Engineer: How does a binder grip a helical surface where exposed aromatic and aliphatic side chains lie among charges of both signs? That is the problem posed by this archaeal HEPN domain-containing protein.

The target sequence is: MMDAAEEQRMLEQKVGKALEEARAKLDLAMDNLSKGGTDSVKKVWLAEEASEYCSLLYSLTYGLEDEDPPVPVRKRNAEPTSLVHESSESLRRATELRGKSPLEGYQYLRTAVYKLRQAHHILEKAGTKRR

The starting minibinder, 94 residues long, is: DIEEIFEELMEILDDEEREIAAFLFSFFLAFREVPSIDKEKAKKKFGKLFKEIFKDYNDEDFDEDDEEEYKKVADLFEEAAKKHGFGPFRKYFQ

A model of the two together, with the target as the first chain:
């Protein structure tokens, strides 16, 4: 039988695991891109899903359901490799902020998701052109 | 596992549909982890974030044609997930 405090501790452990898995997926995407990007659309898509799951779980765990973090400003000359790297840095910052400033950490998680979504779109369009 | 589901779906979904699928699966998994969740707040959060996906790929608000595409993607996802041992997801998105 689990009370509210025990459930919160369980969820915080699951958030920690979700952050680790999202970062691992991002590492795989960055490695694929560094090796020619032949599987980059899939790797980035999997990293995006892991980051989105983490973001949703995080928001529910820390009571941020009603928060609406600002959408990151899109850069005109965004490169998919740079976007993926920036997403990885955002996840690292969210990890550091989790127990200290959950709202700020959540903003970094949303940033990571949006940048991965943009990278996914750019990579898909590049693959389509080459066909 | 989840990668197998996504591998199957990669061959049949376009990039917008992939975003819908990633969001649906992420929401399903997160919703399962929080049994004490306020379901109405969760549905509101779902709706808000889902509309952001449509705005990224379209300049229009979500409408009935977009609802049919959402249902198509959800059906394809449930079919693929069932093949890989996951249960039905539809009831979490009502």
């Amino acid at each position: 039988m689990m009370d509210a405090a025990e459930e919160q501790r369980m969820l915080e452990q699951k958030v920690g695991k979700a952050l680790e898995e999202a970062r691992a997926k991002l590492d795989l995407a960055m490695d694929n891109l560094s090796k020619g990007g032949t599987d980059s659309v899939k790797k980035v898509w999997l990293a995006e899903e892991a980051s989105e799951y983490c973001s949703l779980l995080y928001s529910l765990t820390y009571g941020l359901e009603d928060e609406d973090p600002p959408v990151p400003v899109r850069k005109r000359n965004a490169e998919p490799t740079s976007l993926v790297h920036e997403s990885s840095e955002s996840l690292r910052r969210a990890t550091e902020l989790r127990g200290k400033s959950p709202l700020e950490g959540y903003q970094y998680l949303r940033t990571a998701v949006y940048k991965l979504r943009q990278a996914h779109h750019i990579l898909e369009k590049a693959g389509t052109k080459r066909r | 596992d989840i990668e197998e589901i996504f591998e199957e779906l990669m061959e049949i979904l376009d990039d917008e549909e992939r975003e819908i699928a990633a969001f649906l699966f992420s929401f399903f998994l997160a919703f399962r982890e929080v049994p004490s969740i306020d379901k109405e707040k969760a549905k509101k959060k779902f709706g808000k974030l889902f509309k952001e996906i449509f705005k990224d790929y379209n300049d229009e608000d979500f409408d009935e044609d977009d609802e049919e595409e959402y249902k198509k993607v959800a059906d394809l996802f449930e079919e693929a997930a069932k093949k890989h041992g996951f249960g039905p997801f539809r009831k979490y998105f009502q």

Analyst: It has to cover the greasy patches while giving nearby charges suitable partners. Every structure and outcome here is computed, and none is measured. Each round changes binder residues in the parent, the best design so far.

Engineer: Is S26->A + Y57->A worth synthesizing for tighter binding?

Analyst: Probably not; predicted binding looks unchanged, so the parent stays. In binder helix 2, alanine gives up serine's hydrogen bonds to target E49 and Y53 but still rests against target E52 and Y53. In helix 3, A57 loses the tyrosine's contact with target H121. Neither loss appears costly.

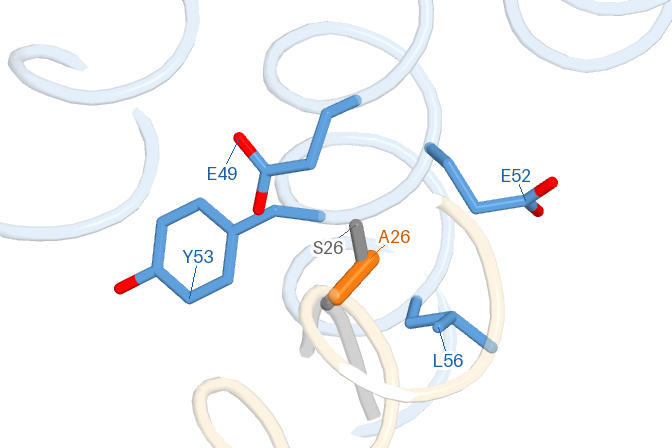
S26->A beside target E49, E52 and Y53, with the old side chain gray, the new one orange and target residues blue. These views use one predicted model apiece and draw its polar contacts as dashes; the text follows the consensus of the predictions, so the two can differ.

Engineer: Would F23->V + E33->N + K45->L be expected to raise or lower binding?

Analyst: Raise it, most likely, and this becomes the parent. In helix 3, K45 had hydrogen bonds to target Y106 and the E67 backbone; leucine instead settles against target L56 and L60. In helix 2, V23 keeps target E52 but releases L56, while N33 trades a salt bridge with target K14 for a hydrogen bond to Y53. Covering exposed leucines plausibly helps, though the three changes share the credit.

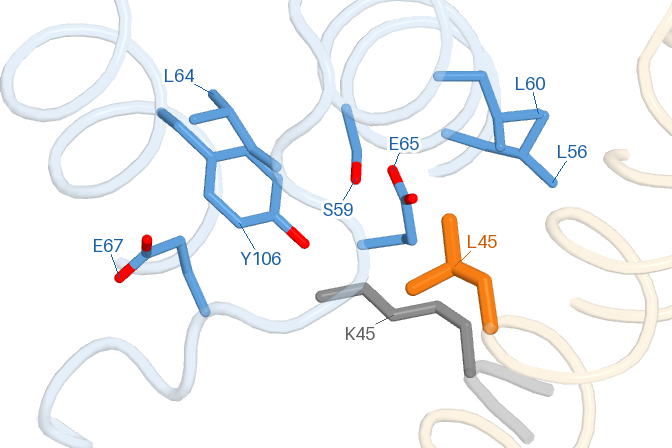
K45->L near target L56, L60, E65 and Y106.

Engineer: Which way does F25->I + F46->G shift affinity?

Analyst: Upward; predicted affinity rises, and both changes carry forward. I25 in helix 2 lies against target E49 as the phenylalanine did, and position 46 in helix 3 has no lasting target contact either way. Elsewhere, binder D15 gains a salt bridge to target K125, and binder R18 a hydrogen bond to target H120. Helix 2 may sit better, but the changed residues' own contacts don't explain the gain.

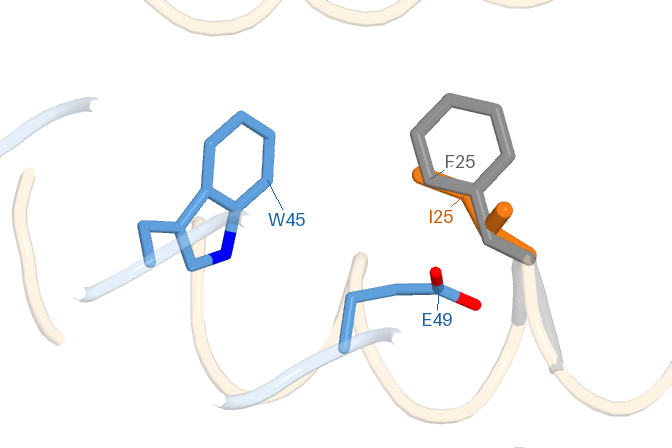
F25->I beside target W45 and E49.

Engineer: What does R18->H + D56->E do to target engagement?

Analyst: It probably weakens it greatly. In helix 2, R18 lies against target W45 and H120 and forms a salt bridge with E124. The shorter histidine keeps hydrogen bonds to target W45 and E124 but loses the packing and the salt bridge. Binder E56, in helix 3, still pairs with target R74 and R117, so suspicion falls more on position 18.

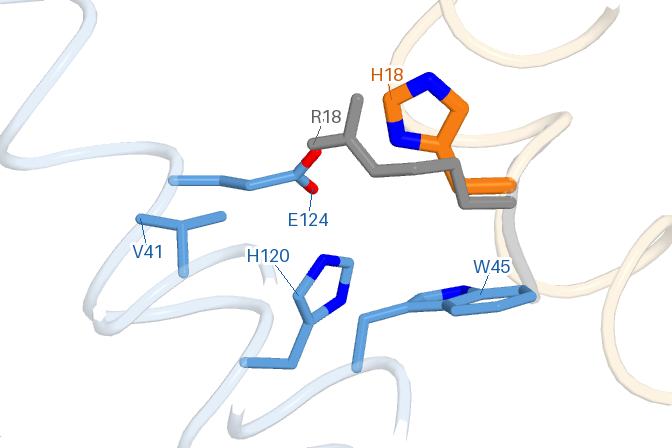
R18->H among target W45, H120 and E124.

Engineer: After D15->R + K41->H + I53->D, does the binder attach better?

Analyst: No, it is predicted to attach far less well, and no reliable binding arrangement emerges. In the parent, binder D15 pairs with target K125 and binder K41 with target E65. Arginine would face a like charge, histidine would weaken the second pair, and aspartate would put charge at a hydrophobic position in helix 3. Any of these could be responsible.

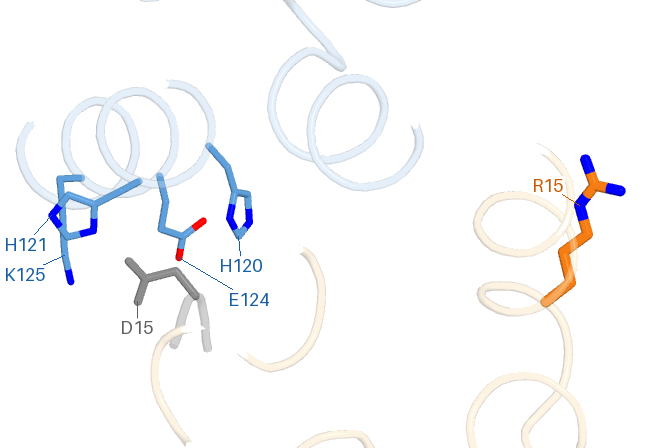
D15->R laid onto the parent's pose, near target H121, E124 and K125.

Engineer: How does R18->M + F27->W + E52->K stack up against the parent?

Analyst: Far behind in predicted binding, and the binder shifts position. Methionine keeps target W45 but loses H120 and E124. Binder W27 touches target L56, as the phenylalanine did. In helix 3, the charge reversal at 52 abandons target R110 and R117 for D68. Either set of lost salt bridges could matter.

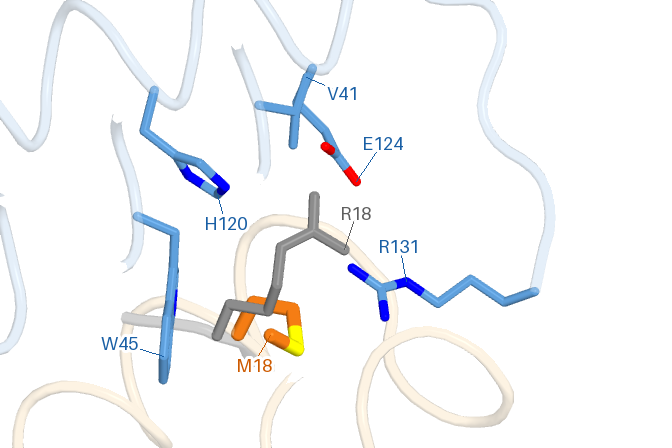
R18->M near target W45, H120 and E124.

Engineer: Would S26->A + A30->V be worth making?

Analyst: Probably not; the prediction is about level with the parent. Binder A26 again sheds serine's hydrogen bonds while keeping its packing, and V30, a turn further along helix 2, meets target Y53 and L56 just as alanine did. The serine hydroxyl seems dispensable.

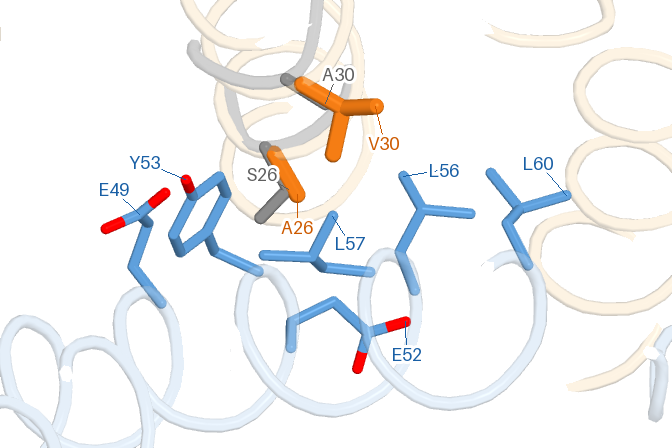
S26->A + A30->V along target E49, E52, Y53 and L56.

Engineer: Should R18->T + N33->D + I53->A raise or lower binding?

Analyst: Lower it sharply, most likely. Threonine retains target W45 but no longer reaches H120 or E124. Binder D33 keeps the hydrogen bond to target Y53, and position 53 of the binder only grazes target R117 before and after. Three different replacements of R18 now accompany large losses, suggesting that its length and charge both count, though none comes alone.

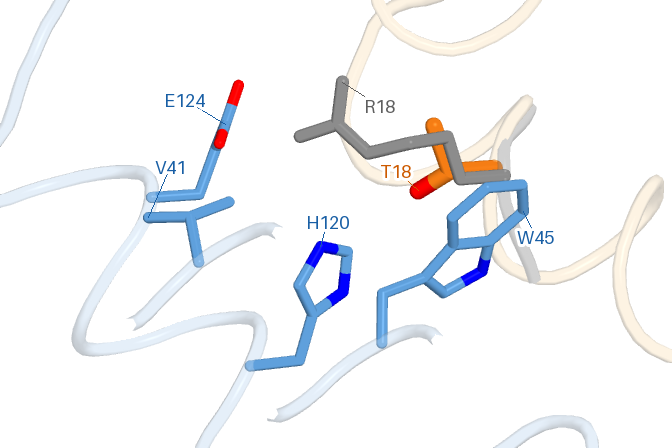
R18->T near target W45, H120 and E124.

Engineer: In which direction does S26->W + L29->W + A42->M move affinity?

Analyst: Downward; predicted affinity drops steeply. Both tryptophans in helix 2 touch target Y53, but W26 lacks serine's hydrogen bonds, and binder M42 in helix 3 now reaches target L56. Binder D15 and V23 lose contacts too. Since alanine is tolerated at 26, crowding is a likelier cause than the missing hydroxyl.

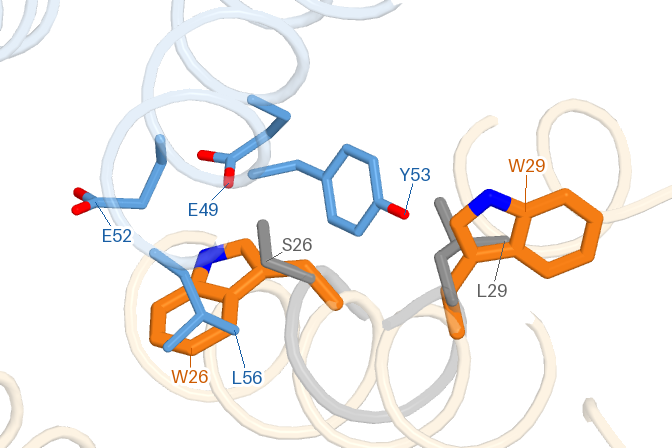
S26->W + L29->W against target E49, E52, Y53 and L56.

Engineer: What follows for engagement from I37->P + L49->I + D56->E?

Analyst: Probably weaker engagement. Proline in the binder's loop gives up isoleucine's contact with target L60. Binder I49 packs more closely on target E52 and R110, but binder E56 loses aspartate's salt bridges to target R74 and R117. Glutamate kept those bridges in an earlier round, so its extra length need not break them; the loop change may contribute.

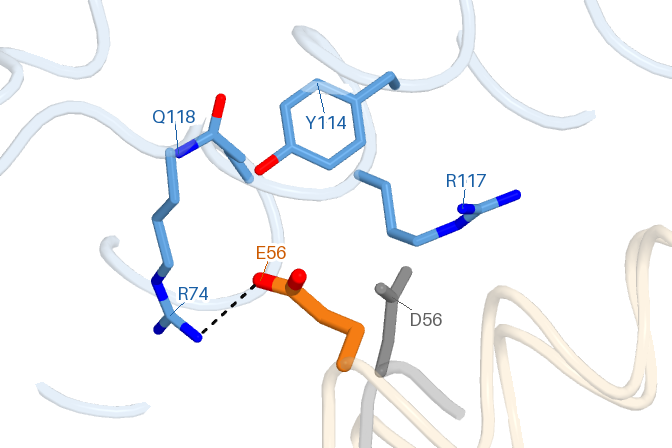
D56->E near target R74, Y114 and R117.

Engineer: Does L9->N + I25->K + L45->N make the binder attach better?

Analyst: No, far less well in the prediction. Binder N45 still touches target L56 and adds a hydrogen bond to S59, but leaves L60. Binder K25 gains a salt bridge to target E49 while approaching the target's own K25. In helix 1, N9 loses a faint contact with target W45. The new polar bonds apparently cannot repay the loss of three hydrophobic side chains.

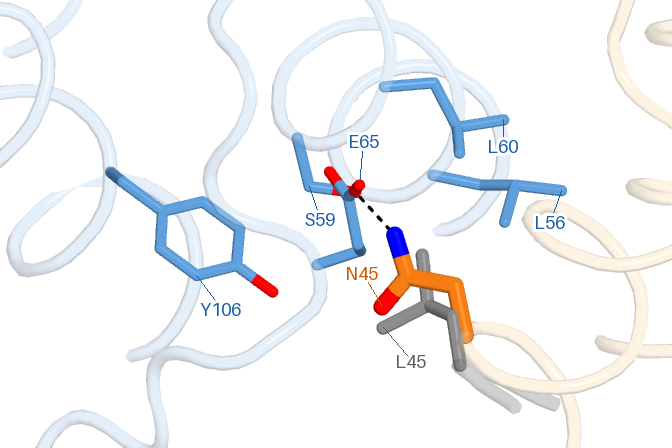
L45->N beside target L56, S59 and L60.

Engineer: Where does E7->K + M10->S + L29->P stand against the parent?

Analyst: Far behind, with no trustworthy complex predicted. In the parent's helix 1, E7 pairs with target K42, and M10 covers target V41, K42 and W45. Lysine would repel that partner, and serine is too small to cover the patch. Proline could also distort helix 2 where L29 meets target Y53. These effects cannot be separated.

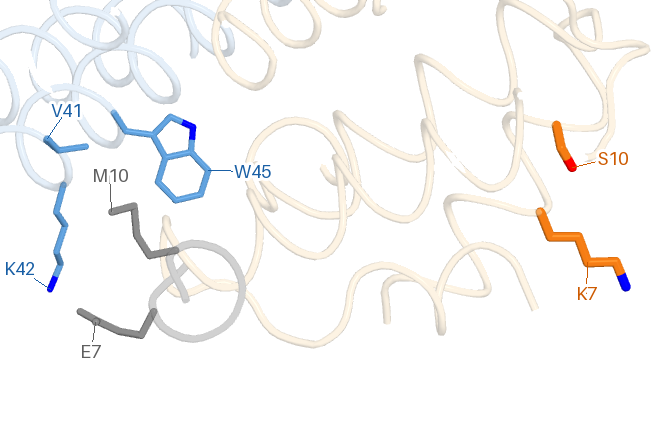
M10->S + E7->K laid onto the parent's pose, near target V41, K42 and W45.

Engineer: Is I37->P + E52->K a variant to synthesize?

Analyst: No, it probably binds much worse. Binder P37 again loses target L60, and binder K52 again swaps target R110 and R117 for D68. The earlier proline variant suffered less, which suggests that a positive charge near these arginines adds to the damage, although the accompanying changes differ.

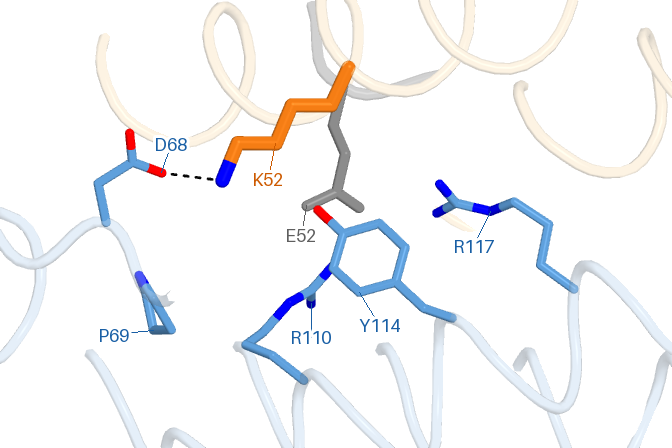
E52->K near target D68, R110 and R117.

Engineer: Would K44->R + L49->N raise binding or lower it?

Analyst: Neither; it likely leaves binding unchanged, and the parent stays. Both sit in helix 3. Arginine preserves lysine's salt bridge to target D66. Asparagine forms hydrogen bonds to target E52 and R110, which leucine only brushed. Those bonds may simply replace ones with water.

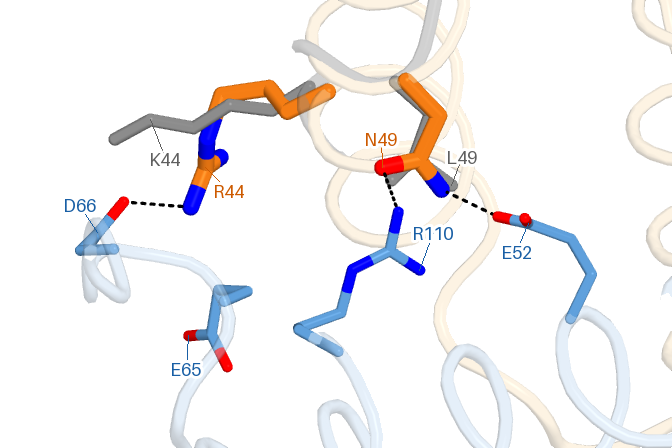
L49->N + K44->R near target E52, D66 and R110.

Engineer: How does affinity shift with M10->R + A30->F + L49->T?

Analyst: Well downward, by prediction. Binder R10 keeps target V41 and W45, releases K42 and pairs with E124, while binder R18 loses target H120. Binder F30 extends to target L57 and L60, and T49 remains marginal. The new arginine may disturb R18, or the phenylalanine may wedge the helices apart.

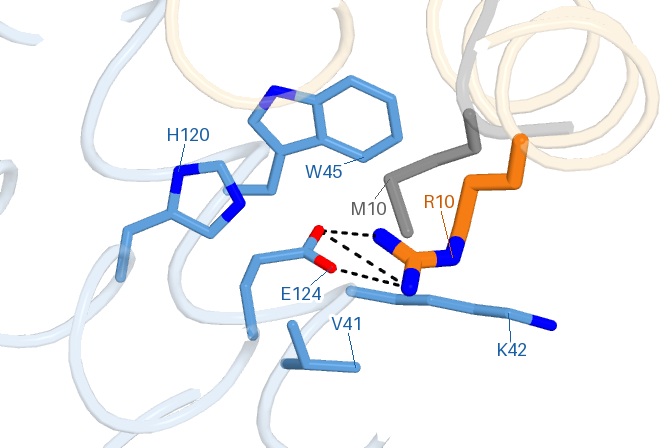
M10->R among target V41, W45, H120 and E124.

Engineer: What is the consequence of F6->I + F27->L + E52->N for engagement?

Analyst: Probably no change, so the parent stays. In helix 1, I6 keeps target W45 but loses L46 and E49. Binder L27 still meets target L56. Binder N52 replaces its salt bridges with hydrogen bonds to target R110, Y114 and R117. A neutral polar group apparently serves here, whereas both lysine variants fare badly.

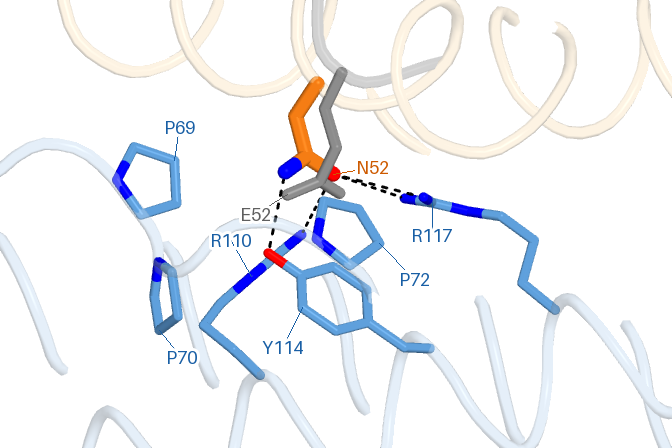
E52->N near target R110, Y114 and R117.

Engineer: Which design comes out best overall?

Analyst: The one carrying F23->V + F25->I + E33->N + K45->L + F46->G. It is predicted to bind far better than the start, with a confidently modelled interface.

Its sequence is: DIEEIFEELMEILDDEEREIAAVLISFFLAFRNVPSIDKEKAKKLGGKLFKEIFKDYNDEDFDEDDEEEYKKVADLFEEAAKKHGFGPFRKYFQ

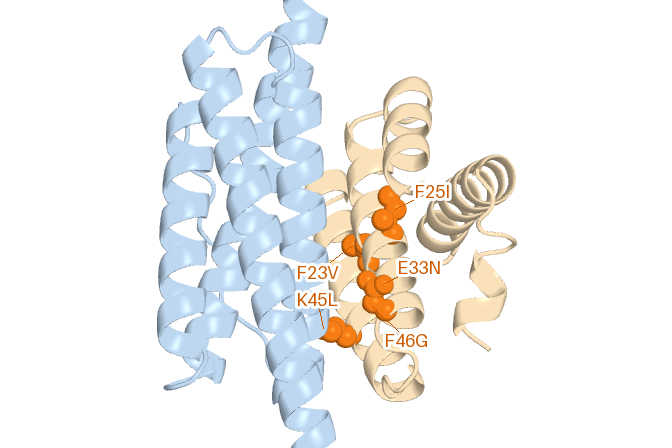
The whole final complex, with the target pale blue, the binder pale orange and side chains that differ from the start as orange spheres.

Engineer: What does this target want from a binder?

Analyst: The predictions favor hydrophobic cover bordered by matched charges, though grouped changes leave individual roles inferred. Binder M10 covers target V41 and W45, binder L29 meets target Y53, and binder I37 and L45 cover the patch around target L56 and L60. Binder positions 26 and 30 do best small, and positions 6 and 27 tolerate aliphatic replacements for their rings.

Among the polar contacts, the predictions favor arginine at binder 18, reaching target H120 and E124. They also favor keeping binder E7, D15 and D56 opposite target K42, K125 and the R74 and R117 pair, respectively, and binder K41 opposite target E65. Binder 52 accepts glutamate or asparagine, and 44 lysine or arginine.

They disfavor positive charge at binder 7, 15 or 52, large rings at 26, 29 or 30, proline at 29 or 37, and polar replacements at 10 or 45, even when those bring a new hydrogen bond or salt bridge.